# Mutational analysis of a minibinder against a bacterial orphan protein

The target was an orphan protein from bacteria, or possibly one domain of it.

Target sequence: MNRKVRGSNFMVTSNFWNNEFPDGEYSKSADEMQYINRILSTVAAQDIPAEKRGQVADYILFSLRHETIESAFKDKLEYLLVQLQEFQAK

Starting minibinder sequence: NLLVHEMRRNAKVIEPKFEKKFPDNKEILKILKKIEKFEEGEVENVLKYIKKIRKVVDKGDPDDKTVFLIRISLRVLERKAKKLRKELQ

Predicted structure:
């Protein structure tokens, strides 16, 4: 009997969004930012819970202004920011 | 083609932000409207238009959030235009 192999699906859970983008203003360590940047480089704007999209856009904008994004993720985070801007446009 | 649609949408997001910060520059506003309706074969024109727009935007206040967002959106648009040009070759 062949079972379908349950491969690793890349998945971002509600725990990630609540843990990394909690209500209120929190500073993030460099290690935390590297982790967040890696995860954000793999998602599209529609994957982000609607209530967190503002915080994610603000995080990316802040990170771009302060140049705290590793070069490997910068282009993808810029794409995500633009997608988030399109979601907010009429 | 998905890139063409994404590029047109990107220009539609840029235009009202540009008008807000550079309301007197009617030439660039017309250029943005051309990008919003460009056809796939016009990608070289779009690349030239992006350079013209960036030249004006770079004179804006670098600390202004809207000006900074326009600059980011232009970089994303340019990368998509270069990708489209490569696909058409």
């Amino acid at each position: 009997m062949n079972r379908k192999v349950r491969g690793s699906n890349f998945m971002v859970t509600s725990n990630f969004w609540n843990n990394e983008f909690p209500d209120g203003e929190y500073s993030k360590s460099a290690d935390e930012m590297q982790y967040i940047n890696r995860i954000l480089s793999t998602v599209a704007a529609q994957d982000i819970p609607a209530e967190k999209r503002g915080q994610v856009a603000d995080y990316i904008l802040f990170s771009l202004r302060h140049e705290t994004i590793e070069s490997a993720f910068k282009d993808k985070l810029e794409y995500l920011l633009v997608q988030l801007q399109e979601f907010q446009a009429k | 083609n998905l890139l063409v649609h994404e590029m047109r949408r990107n220009a539609k997001v840029i235009e009202p932000k540009f008008e807000k910060k550079f309301p007197d520059n009617k030439e660039i506003l017309k250029i943005l409207k051309k990008i919003e309706k460009f056809e796939e074969g016009e990608v070289e024109n779009v690349l030239k238009y992006i350079k013209k727009i960036r030249k004006v935007v770079d004179k804006g206040d670098p600390d202004d959030k809207t000006v900074f967002l326009i600059r980011i959106s232009l970089r994303v648009l340019e990368r998509k235009a270069k990708k489209l040009r490569k696909e058409l070759q």

All structures and effects described here were predicted by computation and judged at the binding interface; none was measured.

## Trial 1: N10->A

N10->A, in helix 1 of the starting design, was predicted to impair binding. The asparagine had only grazed target V82 and E86, and the smaller alanine grazed E86 alone. Binder E6 gained a hydrogen bond to target Y79, so the contacts offered no clear explanation. The starting design remained the template, the best design so far and the basis for the next trial.

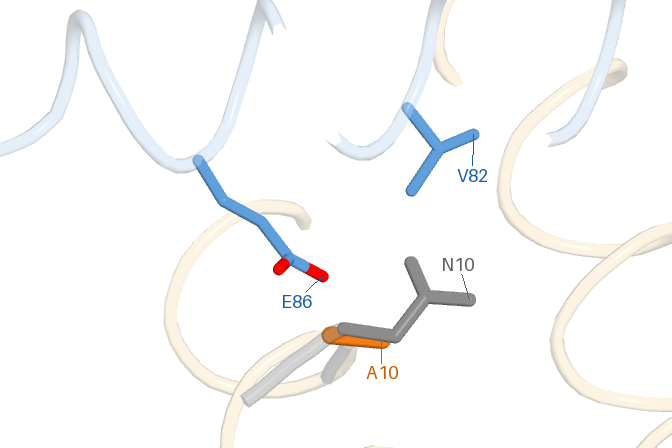
N10->A near target V82 and E86, with the old side chain in gray, the new one in orange and target residues in blue. The close-ups each come from a single predicted structure, whose polar contacts are dashed; some don't hold up in repeat predictions, and the text doesn't count them.

## Trial 2: E36->Q

With E36->Q, in helix 2, predicted binding was improved. Neither residue made steady contact with the target, but elsewhere binder E6 gained a hydrogen bond to target Y79, and binder R79 gained one to the backbone of target D75. Removing a negative charge may have suited the acidic binding site, although any such effect was indirect. This variant became the template.

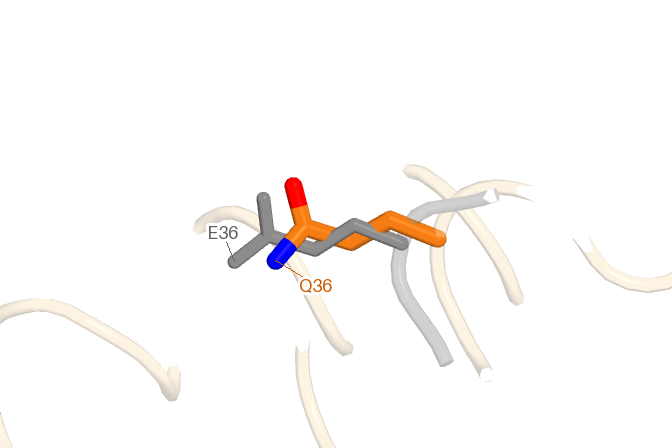
E36->Q, with no target residue close enough to be drawn.

## Trial 3: E6->K + D64->N + I72->V

The combination E6->K + D64->N + I72->V was predicted to impair binding severely. In helix 1, lysine lost the hydrogen bond that E6 had made to target Y79. Loop residue 64 still only brushed target R65, and in helix 4 valine lay against target L64 and E78, as isoleucine had. The clearest change was thus at position 6, but this trial could not separate the mutations. None was kept.

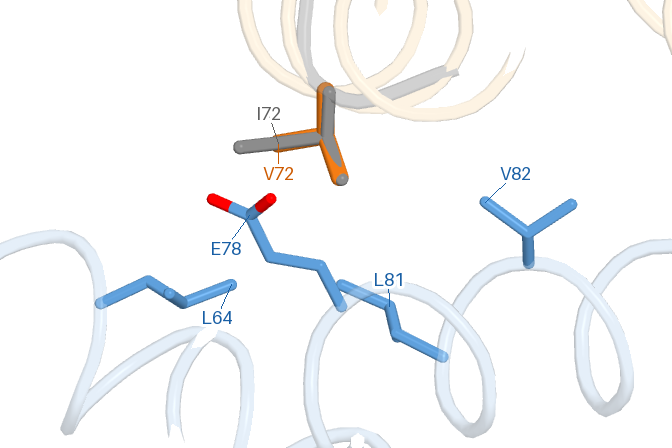
I72->V among target L64, E78, L81 and V82.

## Trial 4: E6->K

E6->K alone also greatly reduced predicted binding. The lysine gave up the hydrogen bond to target Y79 and only skimmed target E86, while binder R79 lost its bond to the backbone of target D75. Glutamate can accept a hydrogen bond from a tyrosine hydroxyl, whereas charged lysine cannot, and the charge reversal may also have disturbed a binder face already rich in basic residues. This mutation could have accounted for the previous result, and it was discarded.

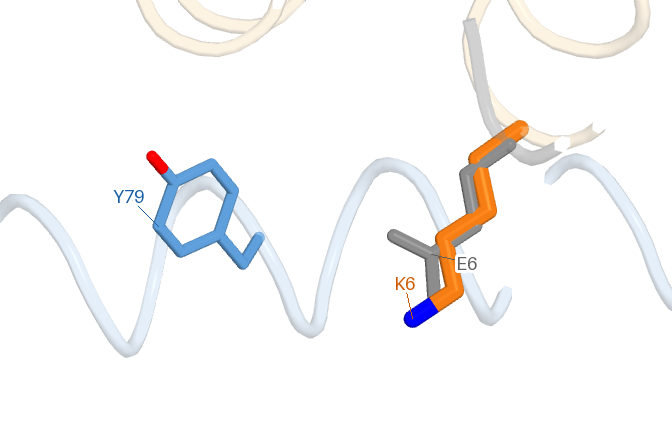
E6->K beside target Y79.

## Trial 5: E6->D + D64->Y + R75->H

Predicted binding fell sharply with E6->D + D64->Y + R75->H, and the variant could not be placed reliably on the target. In the template, E6 bonded to target Y79, D64 lay at the edge of target R65, and R75 in helix 4 formed a salt bridge with target E78 despite the like charge of target K74 nearby. Aspartate has a shorter reach than glutamate, tyrosine added bulk to the loop, and histidine is shorter than arginine and mostly neutral. Any of these could have contributed, and the template was retained.

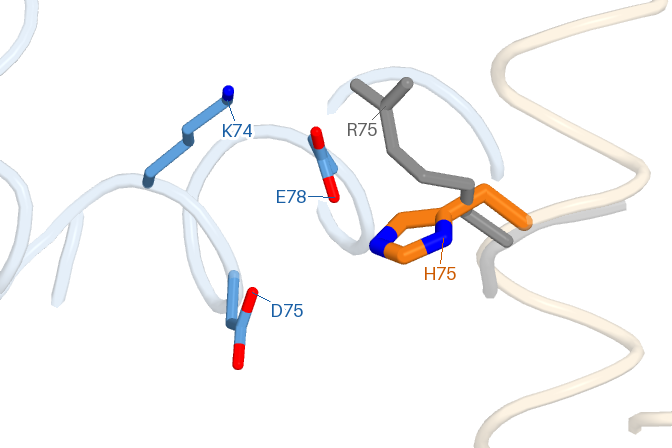
R75->H near target K74, D75 and E78.

## Trial 6: N10->A + T66->I + I72->V

N10->A + T66->I + I72->V was predicted to improve binding. A10 lightly touched target V82, position 66 in helix 4 had no steady target contact before or after, and V72 preserved the packing against target L64 and E78. Binder S73 gained a hydrogen bond to target Q85, while the bond from E6 to target Y79 disappeared.

No single mutation could be credited. N10->A had been unfavorable alone in the starting design, so its effect either depended on context or was outweighed here. All three mutations entered the template.

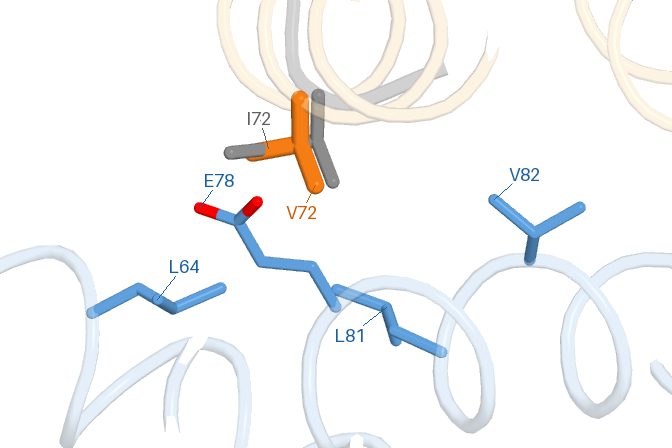
I72->V with the surrounding target residues L64, E78, L81 and V82.

## Trial 7: F68->Q

F68->Q, in helix 4, caused a large reduction in predicted binding. The phenylalanine ring had rested on target L61, L64 and R65, whereas glutamine made only glancing contact with L61 and R65. The neighboring loop rearranged its contacts with target R65: binder P62 gained a backbone hydrogen bond, and D63 exchanged its own for a salt bridge. Binder V72 reached target L81, but E6 no longer packed against target Y79. The new contacts apparently could not replace a broad nonpolar ring covering the leucines, and F68 was kept.

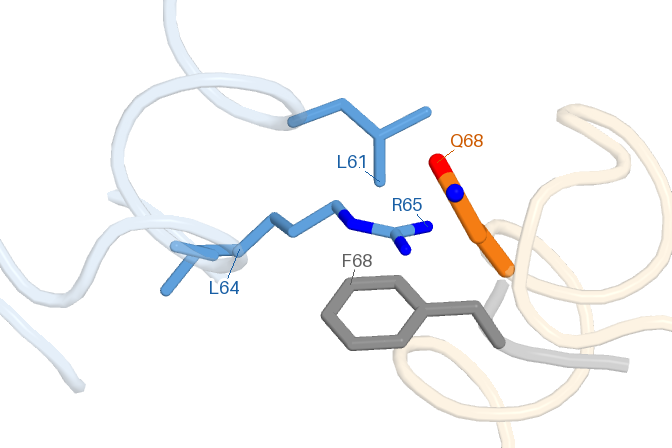
F68->Q facing target L61, L64 and R65.

## Trial 8: P16->N + L47->F + L69->I

Together, P16->N + L47->F + L69->I improved predicted binding. N16 in helix 1 came into light contact with target A89, and position 47 in helix 3 still had no steady target contact. In helix 4, L69 had packed against target L61, L81 and Q85, while I69 retained only Q85. Binder V13 now packed against target V82, and E6 recovered its hydrogen bond to target Y79, although S73 lost its bond to target Q85.

Proline lacks the backbone NH needed for regular helical hydrogen bonding, so replacing it may have helped helix 1 settle against the target. That contribution was not isolated, and the whole set was carried forward.

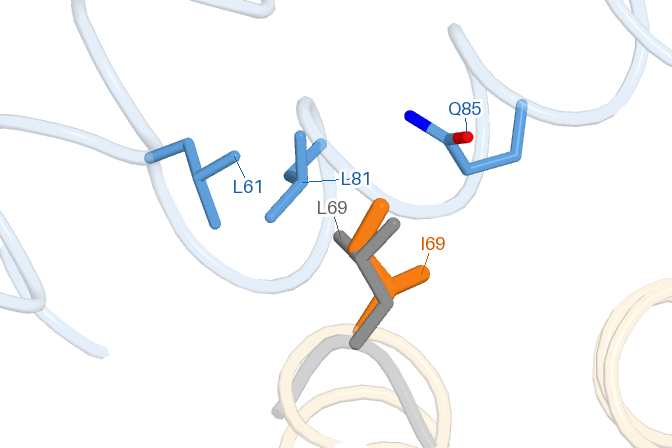
L69->I beside target L61, L81 and Q85.

## Trial 9: D63->T + D64->L + F68->W

D63->T + D64->L + F68->W was predicted to impair binding strongly. In the loop, T63 lost the backbone hydrogen bond to target R65, and L64 made no steady contact. W68 still lay against target L64 and R65 but no longer covered L61. In helix 1, E6 lost its bond and packing with target Y79, and R9 its packing with target E86. A bulkier ring, or a loop stripped of its negative charges near an arginine, may have shifted the binder. The template was unchanged.

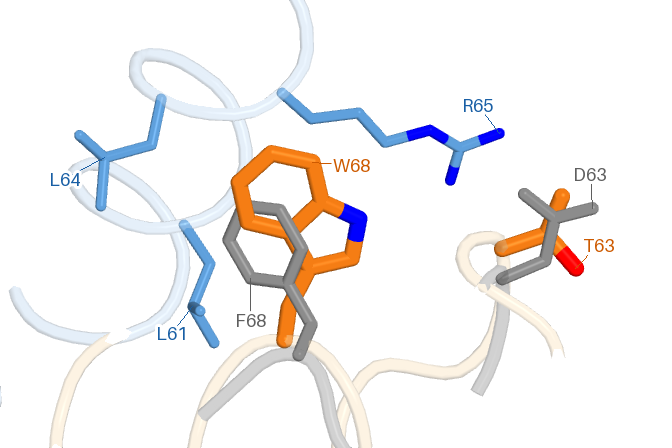
F68->W and D63->T near target L61, L64 and R65.

## Trial 10: E6->Q + V76->L + K80->L

Predicted binding was reduced by E6->Q + V76->L + K80->L. Glutamine preserved both the hydrogen bond and the packing with target Y79. In helix 4, L76 still met target Y79 and V82 but lost the contact that valine had made with E78, and L80 lost the packing of the long lysine chain against Y79. These losses pointed toward helix 4, without excluding an effect of the charge removed at position 6. The mutations were not adopted.

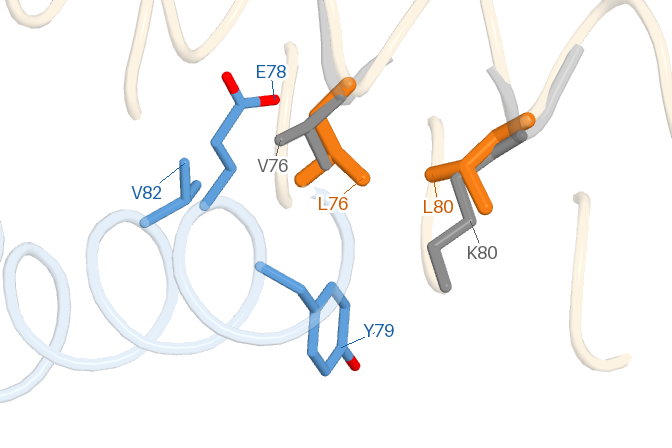
V76->L and K80->L near target E78, Y79 and V82.

## Trial 11: V76->I

V76->I was predicted to impair binding severely, leaving no dependable model of the complex. Valine had sat among target E78, Y79 and V82, and isoleucine is larger by just one methylene group. Together with the leucine variant, this suggested a snug site with little room for a larger side chain, although no clash could be confirmed. V76 stayed in the template.

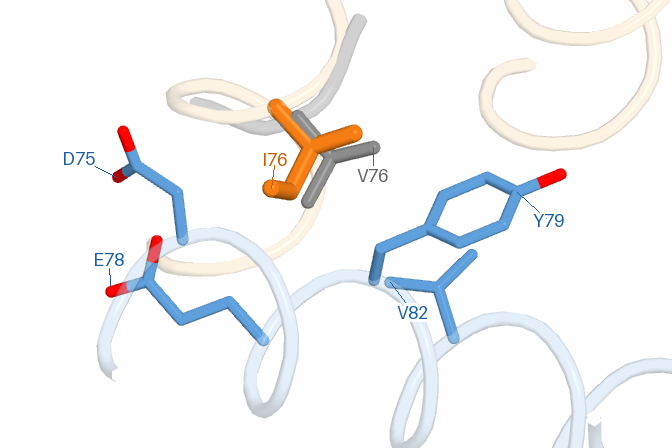
V76->I amid target D75, E78, Y79 and V82.

## Trial 12: R75->V

With R75->V, predicted binding dropped steeply, and the position of the binder again became uncertain. Arginine had formed a salt bridge with target E78, which a short, uncharged valine cannot make. This single mutation, consistent with the histidine variant in trial 5, suggested that the position needed a long, positive side chain. R75 was retained.

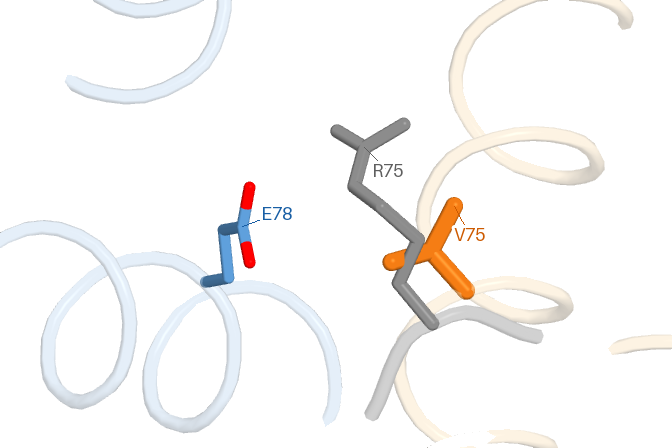
R75->V opposite target E78.

## Trial 13: K65->M + F68->D + V72->Y

K65->M + F68->D + V72->Y, all in helix 4, greatly reduced predicted binding and yielded no trustworthy bound arrangement. In the template, K65 formed a salt bridge with target D58 and lay against L61, F68 covered the target leucines, and V72 fitted against target L64 and E78. Methionine removed the positive charge, aspartate put a negative one in place of the nonpolar ring, and tyrosine probably crowded the space held by valine. Their separate effects were unknown, and none was carried forward.

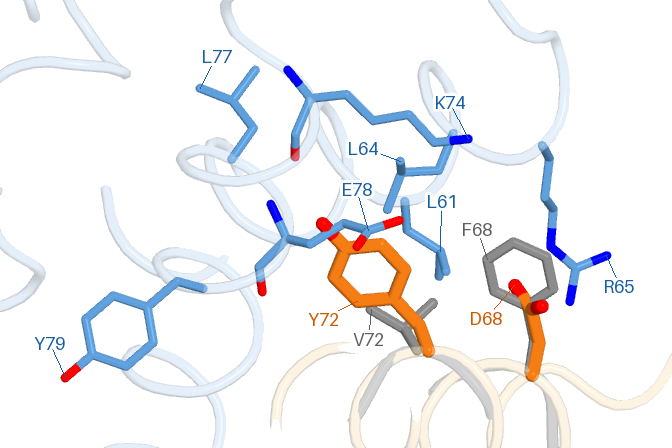
V72->Y and F68->D, with the variant laid onto the pose of the earlier design, near target L61, L64, R65, K74, L77, E78 and Y79.

## Trial 14: D63->E + F68->L + I69->A

A large loss of predicted binding followed D63->E + F68->L + I69->A. E63 formed a salt bridge with target R65 in place of the backbone hydrogen bond. L68 reached target L61 and R65 but not L64, and A69 only brushed target L61 and Q85. Binder E6 also lost its contacts with target Y79, and V13 its packing against target V82. The smaller side chains probably left the interface underfilled and, as in trial 7, a salt bridge from position 63 did not compensate. The template stood.

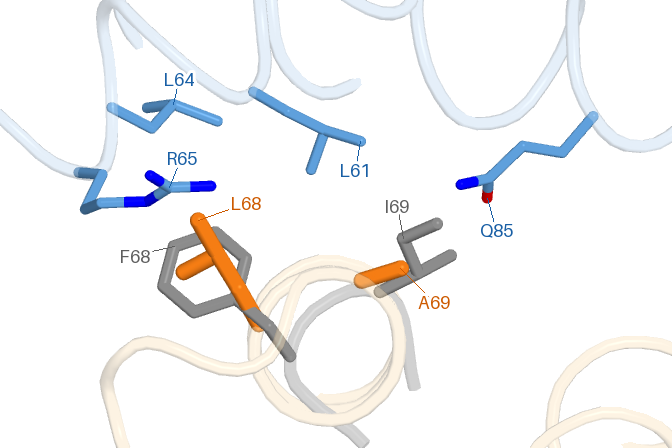
F68->L and I69->A facing target L61, L64, R65 and Q85.

## Trial 15: E6->F + K80->R + K83->R

E6->F + K80->R + K83->R was predicted to impair binding greatly. F6 packed against target Y79 and V82 but could not hydrogen-bond to the tyrosine, and binder V13 lost its packing against V82. In helix 4, R80 lay against Y79 as lysine had, and position 83 still had no steady contact. Because both arginine mutations were conservative, the bulky ring at position 6 was the likeliest cause, though it was not tested alone. The variant was set aside.

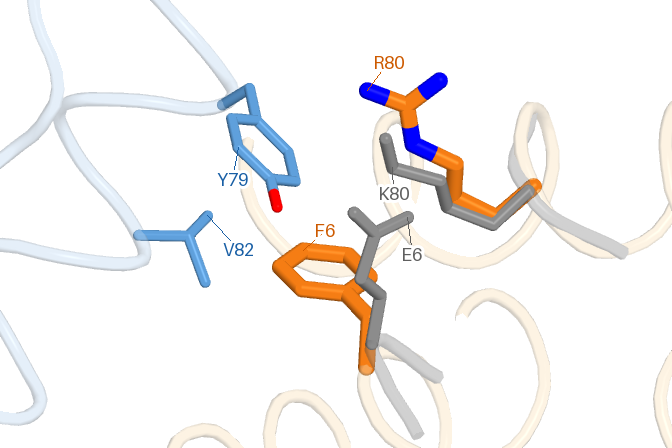
E6->F and K80->R near target Y79 and V82.

## Trial 16: K65->R

K65->R left predicted binding essentially unchanged. The binder's new arginine kept the salt bridge with target D58 and the packing against target L61, suggesting that either long, basic side chain suited this site. The hydrogen bond from E6 to target Y79 was lost at no evident cost, so that bond alone was unlikely to explain the sensitivity of position 6. The template kept K65.

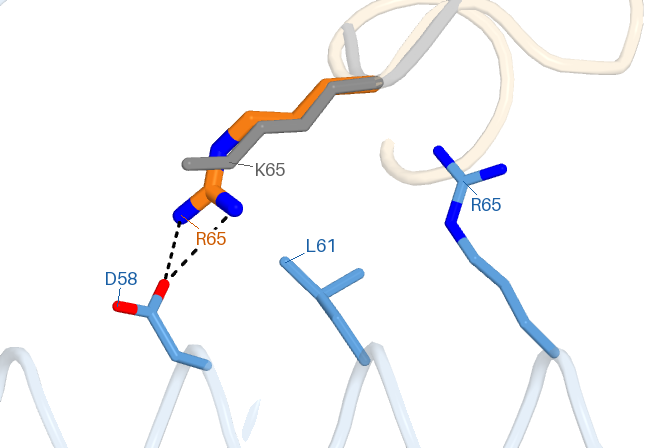
Binder K65->R near target D58, L61 and R65.

## The final design and the preferences of the target

The best design was the template from trial 8, carrying N10->A + P16->N + E36->Q + L47->F + T66->I + L69->I + I72->V. Its predicted binding was greatly improved over the starting design, and its interface was modelled with confidence.

Final minibinder sequence: NLLVHEMRRAAKVIENKFEKKFPDNKEILKILKKIQKFEEGEVENVFKYIKKIRKVVDKGDPDDKIVFIIRVSLRVLERKAKKLRKELQ

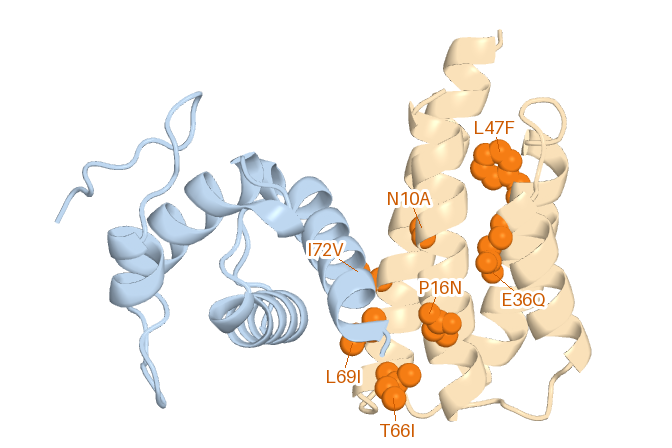
The final complex, with the target in pale blue, the binder in pale orange and the side chains that differ from the start as orange spheres.

The predictions favored a binder whose helix 4 laid closely fitted nonpolar side chains on the target helices: phenylalanine at 68 over target L61, L64 and R65, isoleucine at 69 against Q85, valine at 72 against L64 and E78, and valine at 76 among E78, Y79 and V82. Long, basic side chains flanked this strip, with lysine or arginine at 65 for target D58, arginine at 75 for E78, arginine at 79 for D75 and E78, and lysine at 80 along Y79. The backbone of loop residue D63 bonded to target R65.

On helix 1, glutamate was the favored residue at position 6, beside target Y79. Binder R9 paired with target E86, V13 packed against V82, Q85 and E86, and K17 bonded to Q85, although these three positions, like binder 79, were never varied.

The predictions argued most directly against a lysine at binder position 6, a polar replacement for F68, a short uncharged residue at 75 and extra bulk at 76. The gains came with conservative mutations at the interface and changes at or beyond its edge, which left the main anchors in place.